# An antibody Fv against a Pseudomonas SRPBCC family protein

The target is an SRPBCC family protein from an unclassified Pseudomonas, possibly a single domain of it: MLEQSVAEIYIEAPINAVYDYATQPEHWPQWHPTSLRADVGDGGTPASDVQFVEVVDLMGVELTLNHRVVLDERPLAFATQFTSSKGQGSVRYDLHHQGTGTLFKRTLTYELNEPLPKLNVRMRDISAQAMANLQRRVEALRGA

The starting design, numbered sequentially along each chain: VH: QVQLVQSGAEVKKPGSSVKVSCKASGGTFVNYIYSWVRQAPGQGLEWMGSIWTFLSLANYAQKFQGRVTITADESTSTAYMELSSLRSEDTAVYYCARKGKPDGDHWGQGTLVTVSS VL: DIQMTQSPSSVSASVGDRVTITCRASQGIDIDLNWYQQKPGKAPKLLIYAASRRSSGVPSRFSGSGSGTDFTLTISSLQPEDFATYYCQQTDGPKTFGQGTKVEIK

Predicted starting complex, target first:
């Protein structure tokens, strides 16, 4: 069954700063609570068709996600598709100017090979925490 | 630089409980998953369980289900592992660990728990 | 639970030697495998994750390979600081470690 989690937050920072921080996968463990590690090779924001690895913790197991970038329209949109031994999905970021800051939207779409009870409820709480962490990190780095 | 500082060594009697603490400094506590791993003298490593601190949601190895409780206190940046109904085979060094920055890991120094009559 | 079997249980080697350690899972685990290094009296250190990816700061002489059930850690040219015990760990199910491989000075 295909599942989706959508989360949105306002970040008081310029859109380029938000995009550049959020789209570097090696930053993901710093703000996304279940992201353990990511390896992009040369670092930075990967371009379309670049593949990279992320390891996530999913309820006591660690899954290796093989990502491929399918969209990199800086500073407005970024997306990957990923596969793993236990499921597949995509993540998409959409960014919009709003006032002096940025409206940041993250859409996670996923399908597990075997259903996990109540995963959608947990994914909603995980996504909400991730958004709050991202806001805090980017606003702190914005500097004086 | 994140540091994980564990509570000191303990000597316990069979049938009692022990609670080991793991205090994190130099980072944001709530963003991390903390794991507990033990090592009996001269033996290999054994995963006991983990906690998602932001949900207070723990998962345990089946071997320890019913005897272990893993908790976290966000206000003090401290994770805890409590093991009850201790036996002599529970004598071990107990480690806490979490993900590193950017991709390594961080481990506490270990806590020796000795169970003897 | 997934059983992890390491071979050999110990290796006696000299500085500069190539050392190979194998790890076999009792069932397929794709590439969900870590390698750890542990020195006496110290906590384990993550060397390799996702079967082949070096953790940050790990020297290039360490490499991992394999998928499914058979995995290998290779140290291409052993250094004095590499004398330690090495553990594989599967993460595809409830985490389990191999029994360890001790690398000693010849």

All structures and outcomes here were computed, so they are predictions and not measurements.

## Light CDR-L2 and CDR-L3

The first round swapped light Arg53 to Trp, and predicted affinity was far lower than for the starting design. Arg53, in CDR-L2, had formed a salt bridge with the target's Asp39 and rested against its Val53. Trp touched both but could not pair with the charge, a likely cause of the drop. Hydrogen bonds from light Thr91 and Asp92 also disappeared.

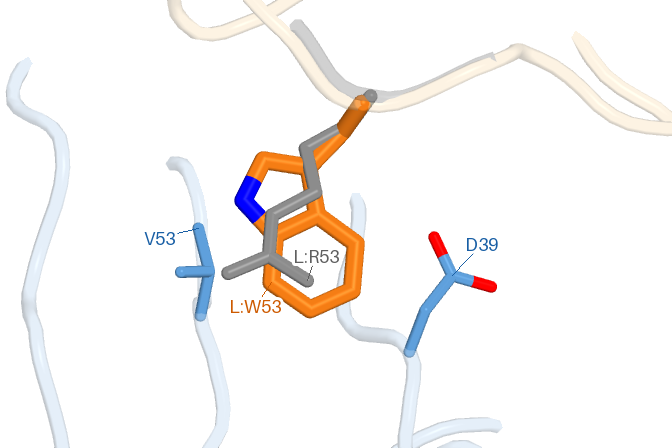
Light Arg53 to Trp beside target Asp39 and Val53, with the old side chain gray, the new one orange and target residues blue. Dashes in these pictures mark polar contacts in a single prediction; a bond that most other predictions lack is treated as absent in the text.

Light Pro94 to Thr, in CDR-L3, came out far behind in the prediction. Pro had only grazed the target's Val61, and Thr made no lasting contact. Elsewhere, heavy Trp52 and light Asp32 lost hydrogen bonds to the target. Proline restricts the backbone, so it may have been holding the loop in a useful shape.

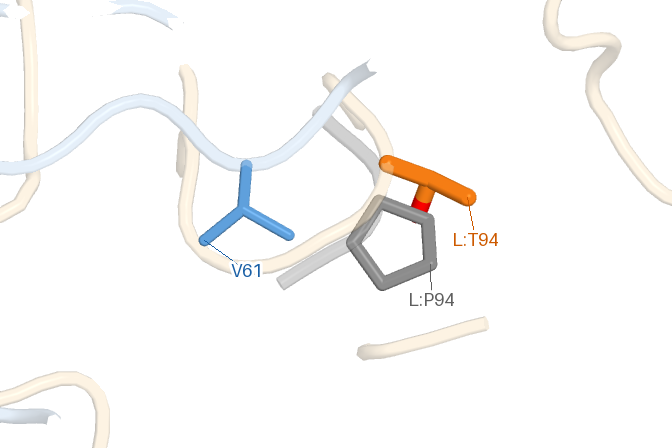
Light Pro94 to Thr near target Val61.

With light Arg53 to Asp, predicted affinity was much lower, and the complex could not be modelled reliably. The swap replaced the positive partner of the target's Asp39 with a negative charge, which would be expected to repel it.

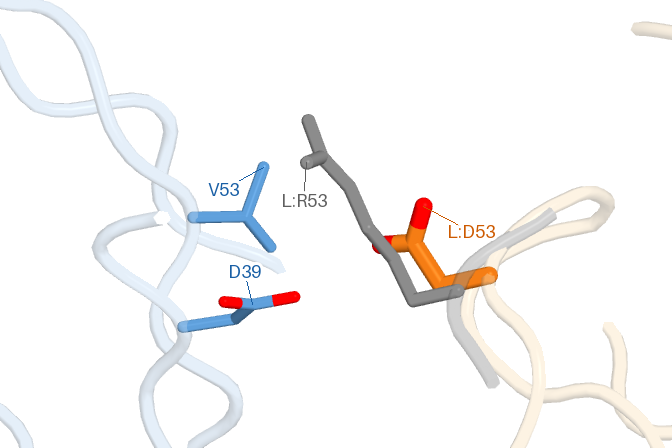
Light Arg53 to Asp with target Asp39 and Val53.

## Heavy CDR-H1 and the light chain around CDR-L2

Heavy Ile33 to Tyr fell far behind in the prediction. Ile33, in CDR-H1, had lain against the target's Asp57. No dependable binding arrangement emerged for Tyr, so crowding by its larger ring is only a possible explanation.

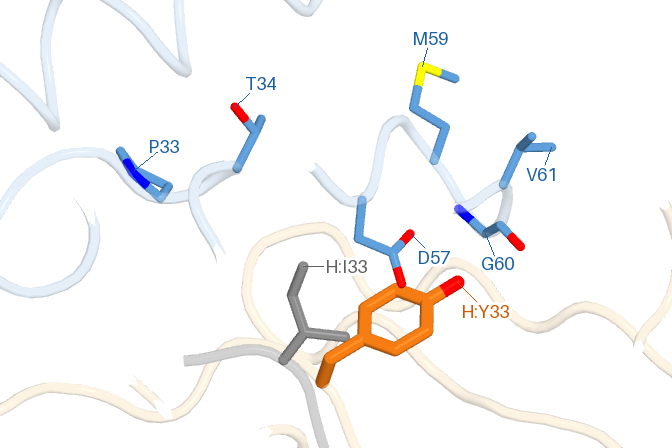
Heavy Ile33 to Tyr among target Pro33, Thr34, Asp57 and Met59.

Swapping light Tyr49 to His left predicted affinity far lower. This framework residue, just before CDR-L2, had leaned on the target's Arg37 and Val55. The variant's placement was uncertain, but a smaller, more polar ring may cover that pair less well.

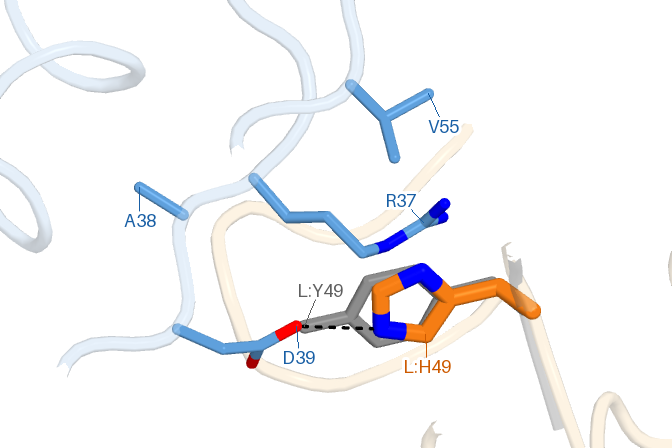
Light Tyr49 to His near target Arg37 and Val55.

Light Arg53 to Met came out well behind in the prediction. Met still touched the target's Asp39, but the salt bridge and the contact with target Val53 were gone. Aromatic, acidic and flexible nonpolar replacements had now all fared poorly, suggesting that the positive charge mattered.

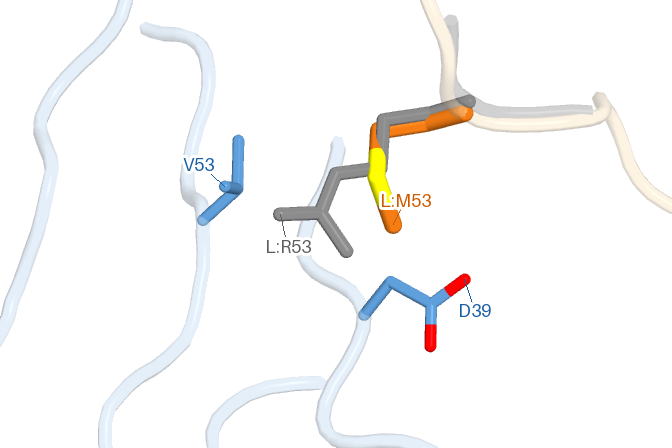
Light Arg53 to Met with target Asp39 and Val53.

## Light CDR-L3 and the framework

Light Asp92 to Asn raised predicted affinity and became the best design so far. Asp92, in CDR-L3, had hydrogen-bonded to the target's Ser85 and, through its backbone, to target Lys86, with which it also formed a salt bridge. Asn kept the hydrogen bonds and gave up the bridge. The contacts do not explain the gain, although a neutral amide generally costs less to withdraw from water than a charged group.

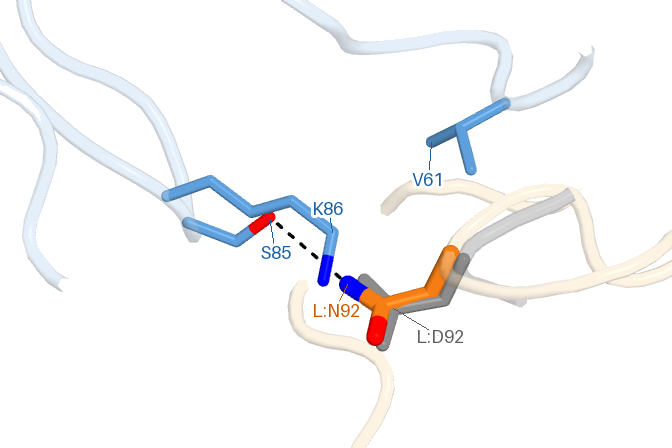
Light Asp92 to Asn beside target Ser85 and Lys86.

On that new background, light Tyr49 to Arg gave a far lower predicted affinity, with no trustworthy model of the complex. Arg removed the ring that had covered the target's Arg37 and Val55, and may also have been repelled by Arg37.

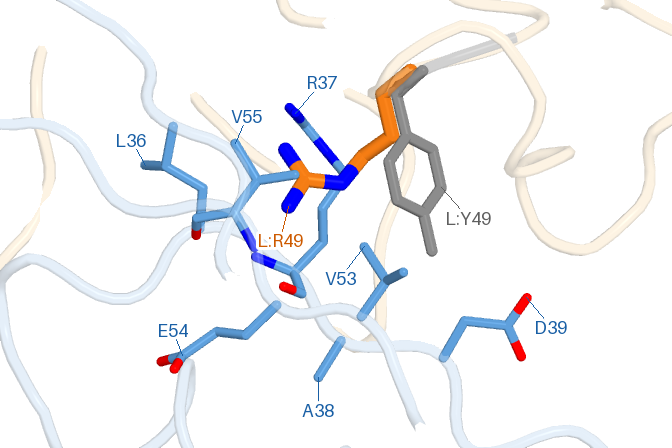
Light Tyr49 to Arg, laid onto the earlier design's pose, near target Arg37, Asp39 and Val55.

Light Thr91 to Asn also landed far behind in the prediction. Thr91 had fitted against the target's Glu62 and hydrogen-bonded to its backbone, in part through its own backbone. The Asn variant could not be placed with confidence. Perhaps the short, branched Thr suited this close approach better than a longer amide.

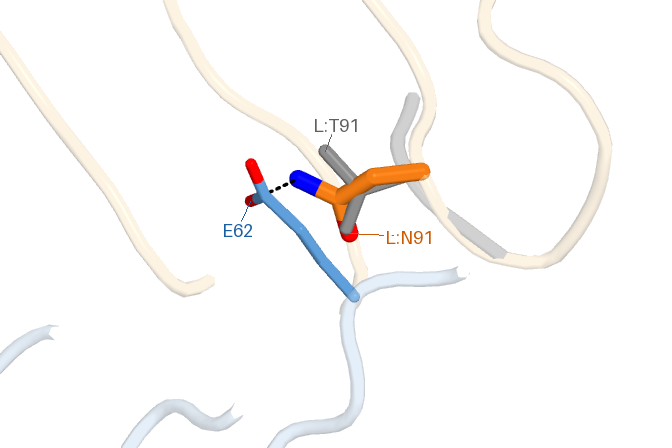
Light Thr91 to Asn at target Glu62.

## The heavy-chain loops

Heavy Pro102 to Asn came out ahead in the prediction and was carried forward alongside light Asn92. Pro102, in CDR-H3, had made no consistent contact. Asn hydrogen-bonded to the backbone of the target's Glu26 and Ala38, sat against its Pro29, and paired backbone to backbone with its Leu36. Proline has neither a polar side chain nor a backbone NH, so these new bonds plausibly drove the gain. They came despite light Asp32 losing its bond to target Thr64 and heavy Lys99 nearing the like-charged target Arg37.

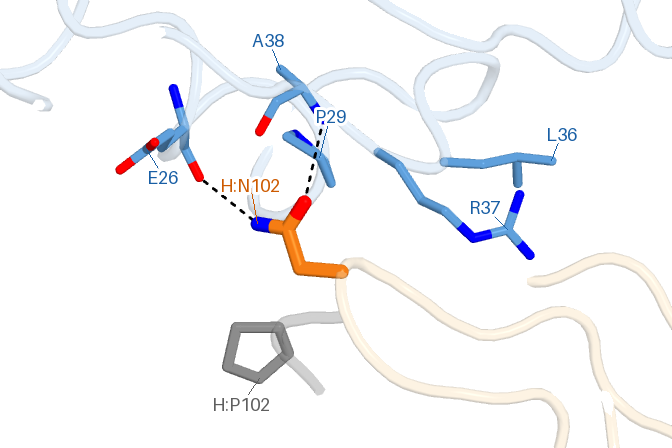
Heavy Pro102 to Asn among target Glu26, Pro29, Leu36 and Ala38.

For heavy Ile33 to Thr, predicted affinity was far lower than for the best design so far. Thr traded Ile's packing against the target's Asp57 for a hydrogen bond to it, while nearby heavy Asn31 lost contact with target Pro33, Gln129 and Asn133. Taken with the Tyr result, this suggests a need for a medium-sized nonpolar side chain, even beside a charged residue.

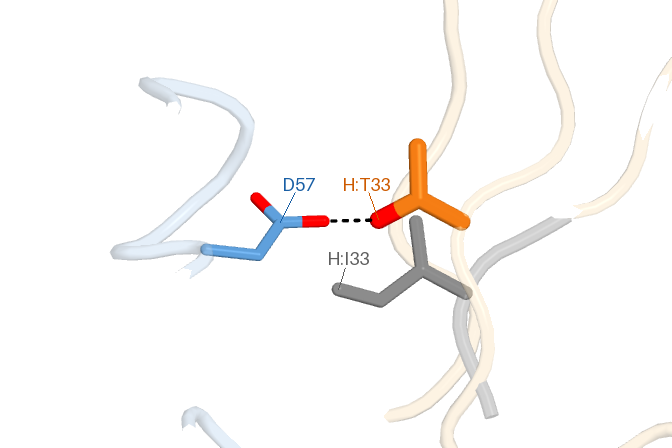
Heavy Ile33 to Thr at target Asp57.

Heavy Lys101 to Arg left predicted affinity about level, so Lys stayed. Both of these CDR-H3 side chains hydrogen-bonded to the backbone of the target's Pro29, His32, Pro33 and Ser35. Arg added packing against Pro33, while heavy Trp52 shed some contacts. The site seemed to accept either long, positive donor.

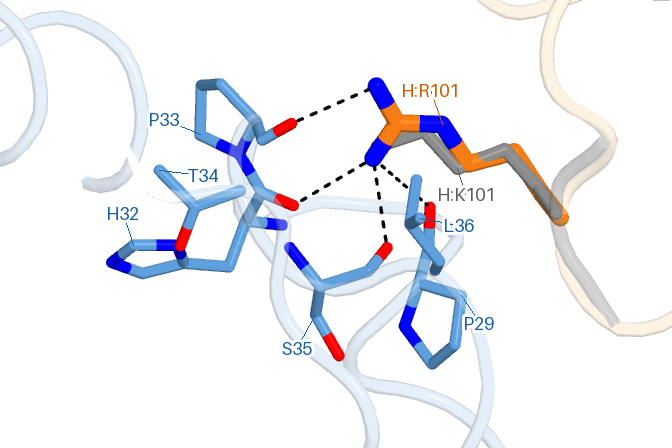
Heavy Lys101 to Arg with target Pro29, His32, Pro33 and Ser35.

## Light CDR-L1 and the framework

Predicted affinity was higher with light Asp32 to Glu, which joined the earlier gains in the best design so far. By then Asp32, in CDR-L1, bonded only to the target's Ser85. Glu kept that bond, reached the backbone of target Thr64 and lay against target Leu63. Its extra methylene probably supplied the reach, though heavy Asn31 and Phe54 lost contact with target Gln129.

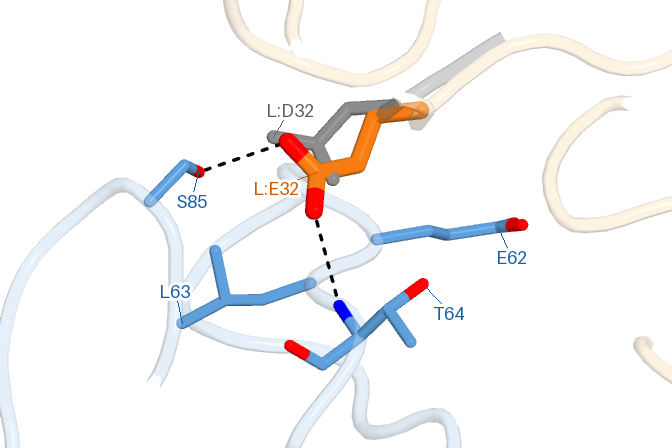
Light Asp32 to Glu beside target Leu63, Thr64 and Ser85.

Light Tyr49 to His, tried again on this background, came out behind in the prediction, though less severely than before. His still met the target's Arg37 but not its Val55, supporting the idea that Tyr's larger ring was needed to span both.

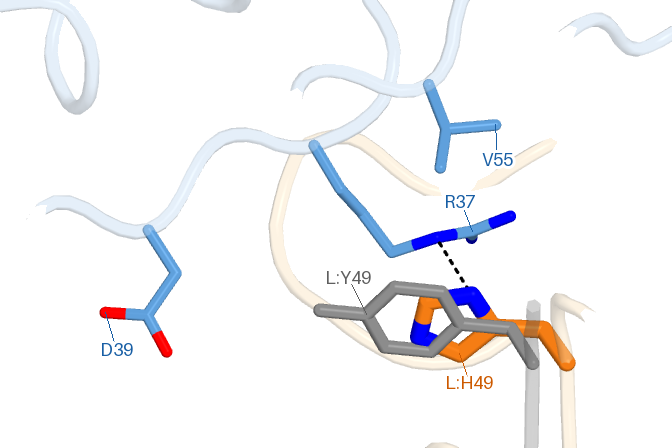
Light Tyr49 to His with target Arg37, Asp39 and Val55.

## The interface as a whole

The best design overall combined light Asp92 to Asn, heavy Pro102 to Asn and light Asp32 to Glu. Its interface was confidently modelled, and its predicted affinity was far higher than at the start.

Its sequence: VH: QVQLVQSGAEVKKPGSSVKVSCKASGGTFVNYIYSWVRQAPGQGLEWMGSIWTFLSLANYAQKFQGRVTITADESTSTAYMELSSLRSEDTAVYYCARKGKNDGDHWGQGTLVTVSS VL: DIQMTQSPSSVSASVGDRVTITCRASQGIDIELNWYQQKPGKAPKLLIYAASRRSSGVPSRFSGSGSGTDFTLTISSLQPEDFATYYCQQTNGPKTFGQGTKVEIK

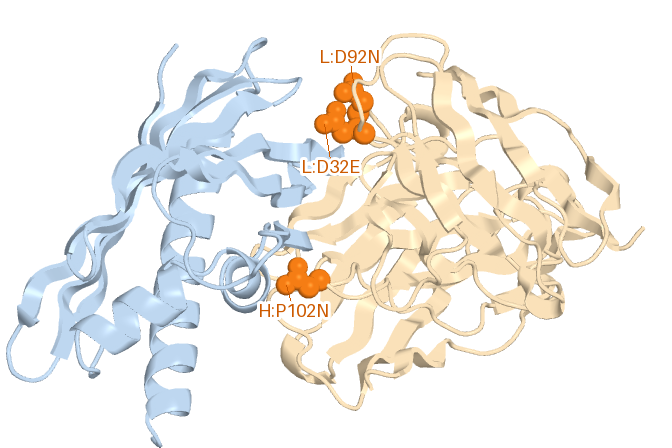
The final complex, with the target pale blue, the binder pale orange and side chains that differ from the start as orange spheres.

The predictions favor a binder that hydrogen-bonds to this target's exposed backbone: Lys or Arg at heavy 101, Asn at heavy 102, Thr at light 91 and Glu at light 32. They prefer neutral Asn over Asp at light 92, beside target Ser85 and Lys86. They also favor Arg at light 53 opposite target Asp39, Tyr at light 49 across target Arg37 and Val55, and Ile at heavy 33 against target Asp57. Heavy Trp52, Phe54, Leu55 and Leu57 supplied hydrophobic packing around target Thr34, Met59 and Ile126, but were never varied.

The swaps to avoid, by these predictions, are those that remove the positive charge at light 53, shrink or replace the ring at light 49, put a bulky or polar residue at heavy 33, or disturb CDR-L3 at Thr91 or Pro94.